Interviewer: The starting design is a 74-residue minibinder: SNYYEERITMFFDVDGVNHEVTAVIRKDGSPYQTIELYDKGGRFVAEVEAPATADWEEPNDAGYEAYKAAKAAQ

Its target is an excisionase-family DNA binding domain-containing protein from Micrococcaceae: MNIDDTFQPERVFTTTQLAEALQISNNQVTTLAQRDNWPHMKVGNRLRFTETHVKEIYELLKAPETRPTEPRRKVGSRSRQSRATY

Co-folded model of the target and the binder:
Amino acid sequence: MNIDDTFQPERVFTTTQLAEALQISNNQVTTLAQRDNWPHMKVGNRLRFTETHVKEIYELLKAPETRPTEPRRKVGSRSRQSRATY
Amino acid sequence: SNYYEERITMFFDVDGVNHEVTAVIRKDGSPYQTIELYDKGGRFVAEVEAPATADWEEPNDAGYEAYKAAKAAQ
Repeated sequence: MNIDDTFQPERVFTTTQLAEALQISNNQVTTLAQRDNWPHMKVGNRLRFTETHVKEIYELLKAPETRPTEPRRKVGSRSRQSRATY
Repeated sequence: SNYYEERITMFFDVDGVNHEVTAVIRKDGSPYQTIELYDKGGRFVAEVEAPATADWEEPNDAGYEAYKAAKAAQ
């Protein structure tokens, strides 16, 4: 029937939608996007973020990986890592 | 009372140049808000009214048009 629904434009998000997702203000989104050169597009002067842009922004905001490959395993250090799911 | 003032940053593309602009937004309980625009050096550029809505885009669009008009007059 509709055999090729895999071809569709990426979803596009507004500053309000990104602000809500990040739990920051609209002004913080516009300021960070422009001063820190977050990936975005503009329609007129309105900022828009594709799904790809949002993924890239999340990678930019991701805390540096500082988790040791082998945490020191001390007696009684039953961490929540034993509950980690993959 | 109902008076509210907020300073935020807006960014306007004019002739291929991105201008960082300080906007002072004032709300007084009327259905309108006032947007005063200052350049990066703090010089007054323009002032405009817009509907006092929760829509983030409305004051930004109104500010942009006023800023462009002021720059074109220079």

How does the binder sit?

Designer: Every structure and binding outcome here is a model's prediction, not a measurement. The binder's first strand lies along the target helix carrying Asn27, Thr31 and Gln34, and Trp56 reaches that helix from a binder loop. The binder's Glu57 and Asp61 face a target strand bearing Arg46 and Arg48.

Interviewer: How does the Tyr64→Asn mutant fare against the starting design?

Designer: It is predicted to fare far worse. Tyr64, in the binder's helix, rests against the target's Asn45, and with asparagine no reliable pose emerges. A small polar side chain probably covers that spot poorly.

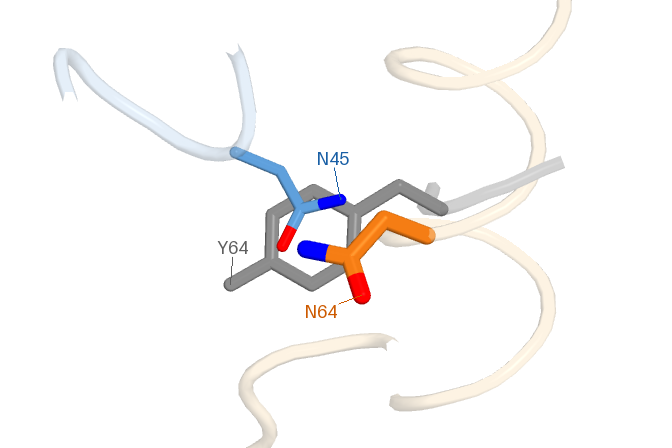
Tyr64→Asn overlaid on the earlier pose, with the old side chain gray, the new one orange and target Asn45 blue. Here and below, any dashes link polar atoms that lie close in one sampled model; a bond that most other predictions lack is treated as absent in the text.

Interviewer: Evaluate how Glu57→Lys affects the binder.

Designer: It probably underperforms the parent sequence by a wide margin. The loop glutamate forms salt bridges with target Arg46 and Arg48. Lysine presumably repels both, and the mutant has no settled placement.

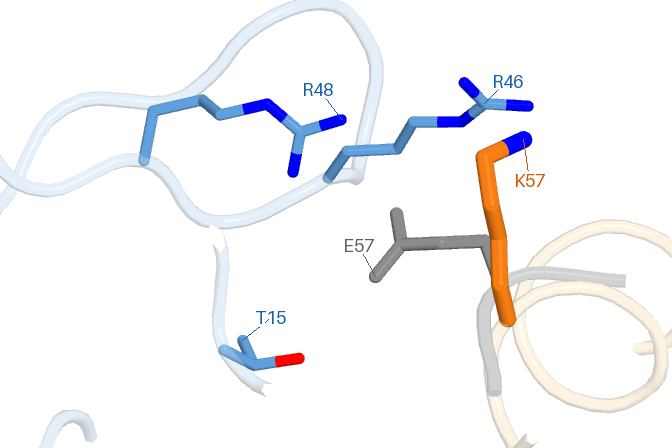
Glu57→Lys overlaid on the earlier pose, beside target Thr15, Arg46 and Arg48.

Interviewer: What's the likely effect of Phe11→Tyr?

Designer: Likely a large loss in predicted binding. This first-strand phenylalanine lies against target Thr31, Gln34 and Arg35. The mutant cannot be placed with confidence, perhaps because the added hydroxyl is costly to bury.

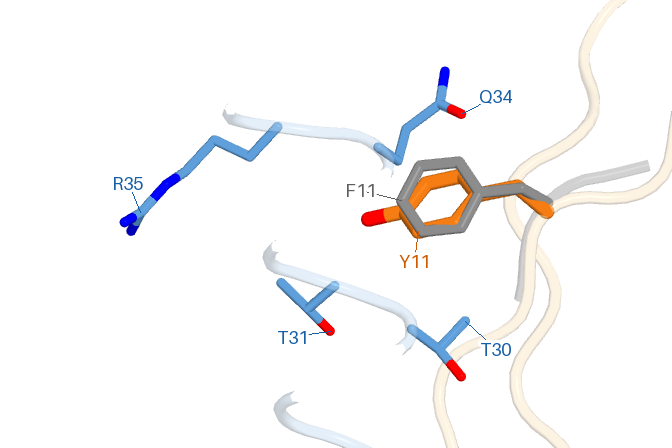
Phe11→Tyr with target Thr30, Thr31, Gln34 and Arg35.

Interviewer: Does Trp56→Phe reduce affinity?

Designer: Yes, predicted affinity seems to decrease. The loop tryptophan leans on target Asn26 and Thr30, and phenylalanine leaves the pose uncertain. Its smaller ring may span that surface less well.

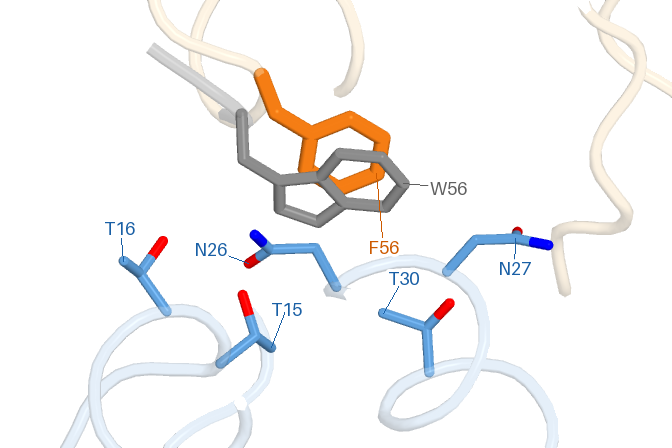
Trp56→Phe overlaid on the earlier pose, near target Thr16, Asn26 and Thr30.

Interviewer: How does Thr9→Gly fare?

Designer: Far worse in the prediction, with no dependable pose. Thr9 makes a backbone hydrogen bond to target Asn27. Glycine keeps those backbone atoms, so its flexibility may be the problem, loosening the first strand.

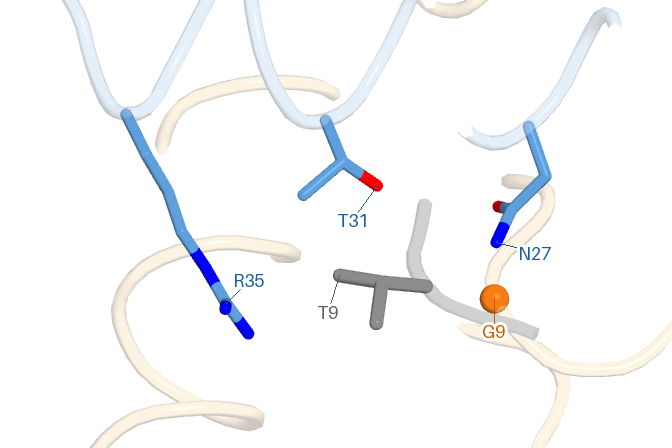
Thr9→Gly overlaid on the earlier pose, near target Asn27, Thr31 and Arg35.

Interviewer: How do you evaluate Glu20→Arg?

Designer: It probably underperforms the parent sequence. Glu20, on the second strand, pairs with target Arg35. The replacement would put like charges together, which may explain why the modelled complex becomes uncertain.

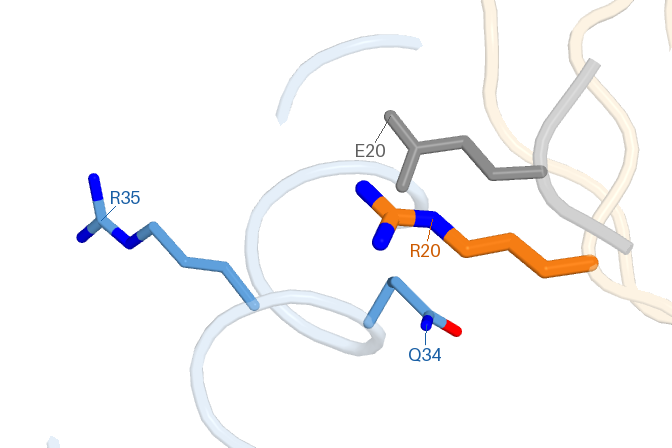
Glu20→Arg with target Gln34 and Arg35.

Interviewer: What's the likely effect of Asn60→Leu?

Designer: Likely a large gain in predicted binding, and this becomes the parent sequence. Both residues only graze target Asn45, so the local contact doesn't explain it. Leucine favors helices and may steady the one it sits in.

Elsewhere, binder Glu6 and Ile8 gain contact with target Asn26. The binder loses Phe11's backbone hydrogen bond to Asn45, along with the salt bridges from its Asp13 and Glu20 to target Lys42 and Arg35.

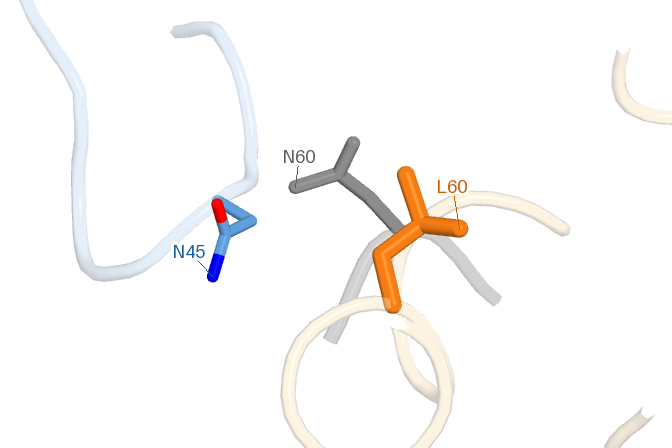
Asn60→Leu beside target Asn45, with the old binder overlaid on the new pose.

Interviewer: Does Glu57→Asp reduce affinity relative to this new parent sequence?

Designer: Yes, computed affinity seems to fall sharply. Glu57 now hydrogen-bonds to the target's Thr15 side chain and the backbones of Thr15 and Leu47, lies against Arg46 and pairs with Arg48. Aspartate keeps the charge yet yields no reliable pose, suggesting that reach matters too.

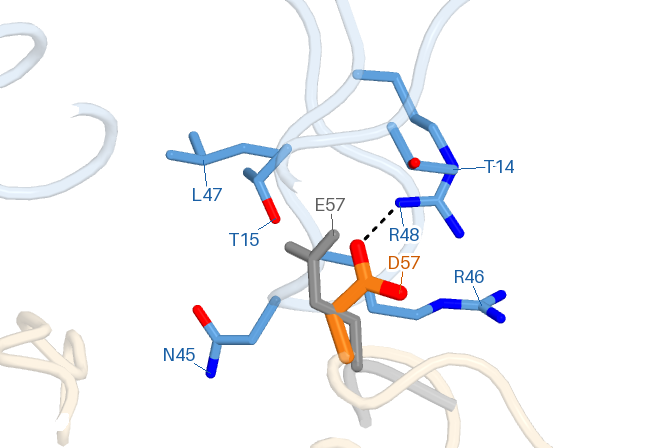
Glu57→Asp with target Thr15, Arg46, Leu47 and Arg48.

Interviewer: How does Glu57→His fare?

Designer: It is predicted to fare far worse, and its placement is unresolved. A mostly neutral ring probably cannot reproduce the carboxylate's hydrogen bonds and its salt bridge to target Arg48.

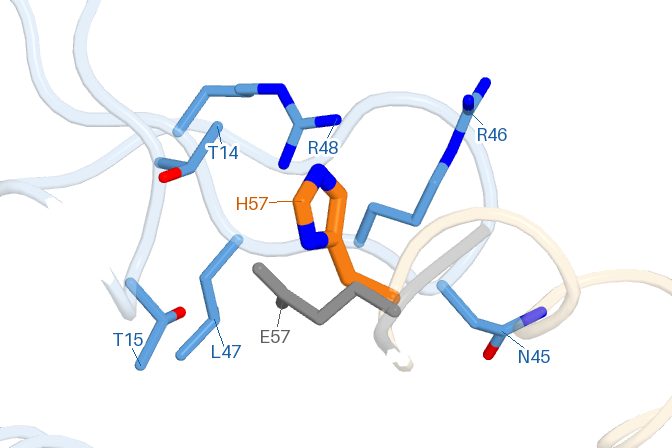
Glu57→His overlaid on the earlier pose, near target Thr15, Arg46, Leu47 and Arg48.

Interviewer: Evaluate Phe11→Tyr in this background.

Designer: It probably underperforms the parent sequence, again by a lot. Both rings touch target Gln34, but the backbone hydrogen bond to target Lys42 disappears, and binder Trp56 and Glu57 each lose a contact with target Thr15. The hydroxyl may nudge the binder out of position.

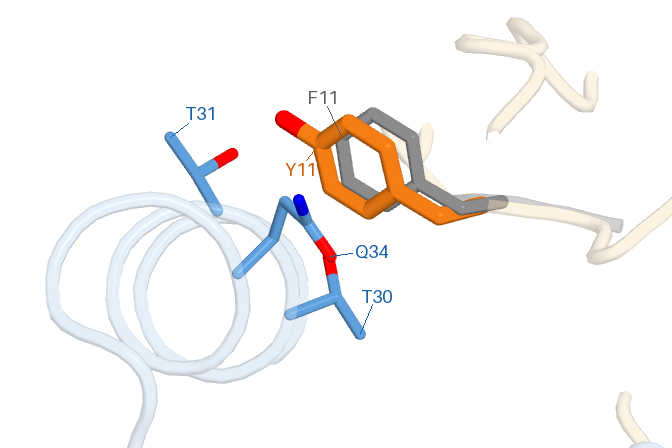
Phe11→Tyr with target Thr30, Thr31 and Gln34.

Interviewer: What's the likely effect of Asp55→Tyr?

Designer: Likely a large loss in modelled binding. Tyrosine keeps this loop position's hydrogen bond to target Thr16, adds one to its backbone, and rests on Thr14 and Thr16. However, binder Trp56 loses its own bond to Thr16, and both it and Glu6 stop packing against target Asn26. The bulky ring may gain its contacts at their expense.

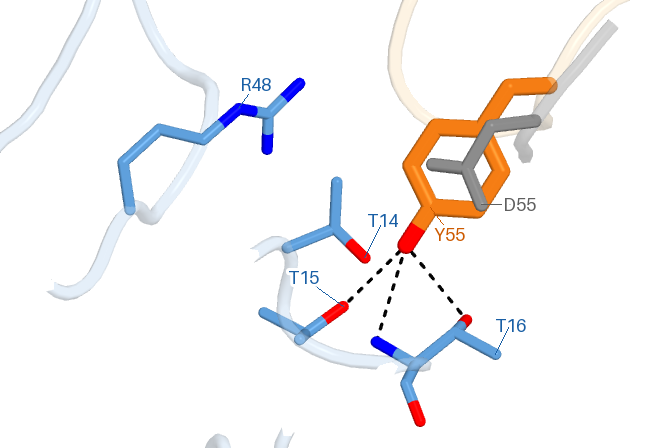
Asp55→Tyr with target Thr14, Thr15, Thr16 and Arg48.

Interviewer: Does Leu60→Phe reduce affinity?

Designer: Yes, predicted affinity seems to drop steeply. The ring only brushes target Asn45 and Arg46, while binder Glu6 loses its packing against target Asn26 and binder Asp55 its hydrogen bond to Thr16. The extra bulk may shift how the binder sits.

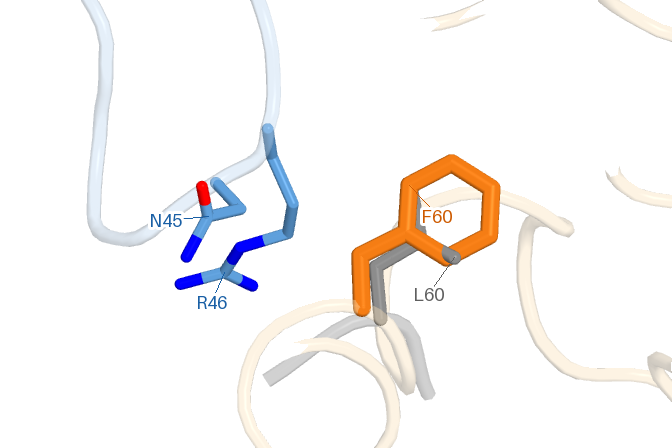
Leu60→Phe with target Asn45 and Arg46.

Interviewer: How does Ile8→Ser fare?

Designer: Far worse, by prediction. Ile8, on the first strand, nestles against target Asn26 and Thr30, and the mutant finds no convincing pose. Serine is probably too small and polar to fill that space.

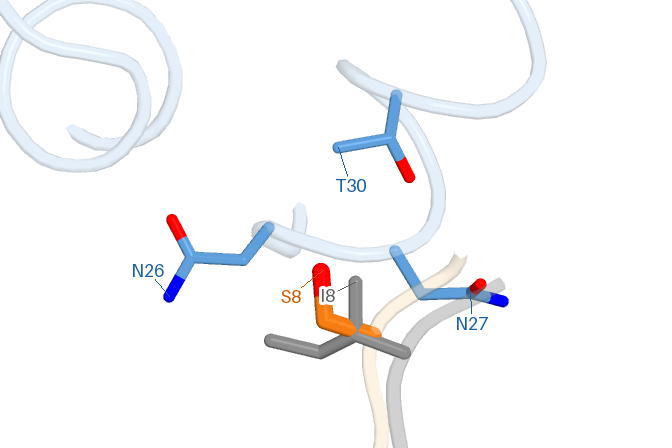
Ile8→Ser overlaid on the earlier pose, near target Asn26, Asn27 and Thr30.

Interviewer: Evaluate Leu60→Tyr.

Designer: It probably falls far short of the parent sequence, with no trustworthy placement. Leucine's slight contact with target Asn45 explains little, but together with phenylalanine, this suggests that aromatic rings fit poorly here.

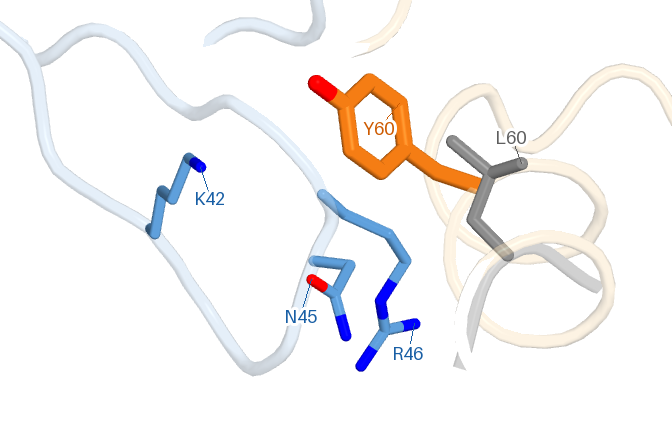
Leu60→Tyr overlaid on the earlier pose, near target Lys42, Asn45 and Arg46.

Interviewer: What's the likely effect of Tyr64→Leu?

Designer: Likely a gain in predicted binding, and it is carried forward. Leucine still rests against target Asn45, and binder Leu60 now packs there too. Binder Phe11 gains contact with target Thr31 and binder Trp56 a hydrogen bond to Asn26, although the binder's Glu6 and Phe12 lose packing against Asn26 and Asn45. Given the asparagine result, this position seems to prefer a nonpolar, helix-friendly side chain, with no need for a ring.

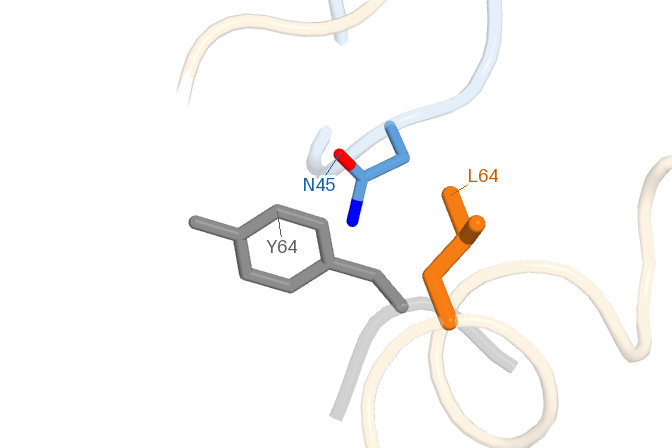
Tyr64→Leu beside target Asn45.

Interviewer: Does Asp61→Ala reduce the affinity of that parent sequence?

Designer: Yes, computed affinity seems to decrease greatly. From the binder's helix, Asp61 touches target Gly44, hydrogen-bonds to Asn45's backbone and side chain, and forms a salt bridge with Arg46. Alanine's methyl group can make none of those polar bonds, which probably explains its uncertain pose.

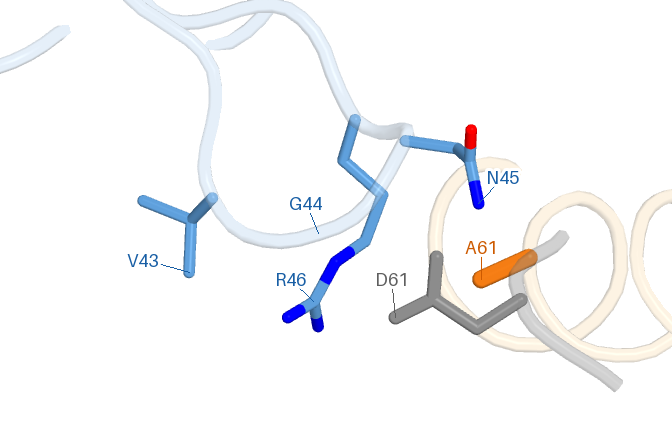
Asp61→Ala overlaid on the earlier pose, near target Gly44, Asn45 and Arg46.

Interviewer: How does Glu57→Lys fare with both leucines present?

Designer: It is again predicted to fare far worse, without a reliable pose. Lysine presumably gives up glutamate's bonds to target Thr15 and Leu47 while bringing positive charge up to Arg46 and Arg48.

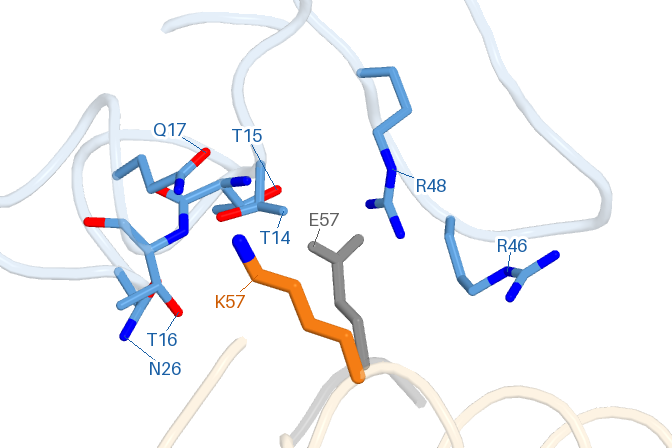
Glu57→Lys overlaid on the earlier pose, near target Thr15, Arg46 and Arg48.

Interviewer: Which design comes out best overall?

Designer: Asn60→Leu + Tyr64→Leu, which has a confidently modelled interface and is predicted to bind far better than the start: SNYYEERITMFFDVDGVNHEVTAVIRKDGSPYQTIELYDKGGRFVAEVEAPATADWEEPLDAGLEAYKAAKAAQ

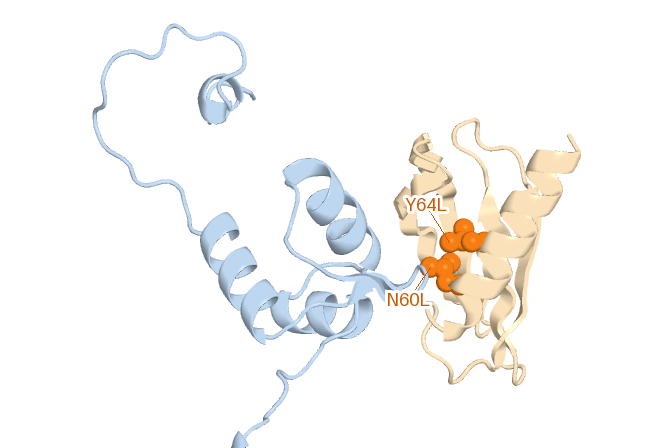
The whole final complex, with the target pale blue, the binder pale orange, and the Asn60→Leu + Tyr64→Leu side chains as orange spheres.

Interviewer: What does this target want from a binder?

Designer: The predictions favor acidic side chains facing the target's Arg46 and Arg48: glutamate at binder position 57, where both length and charge seem to count, and aspartate at 61. Binder Glu58 also pairs with those arginines, though no mutant tests it.

Along the target helix, they favor binder Ile8, Phe11 and Trp56 for packing, with Thr9 supplying backbone hydrogen bonds. Nearby, binder Asp55 bonds to target Thr16. Beside target Asn45, they favor leucines at binder positions 60 and 64.

They argue against positive charge facing the target's arginines, a shorter or neutral residue at 57, alanine at 61, glycine at 9, small polar residues at 8 or 64, and a smaller ring at 56. Extra bulk is also disfavored, whether an aromatic ring at 60 or tyrosine at 11 or 55, even where it adds local contacts.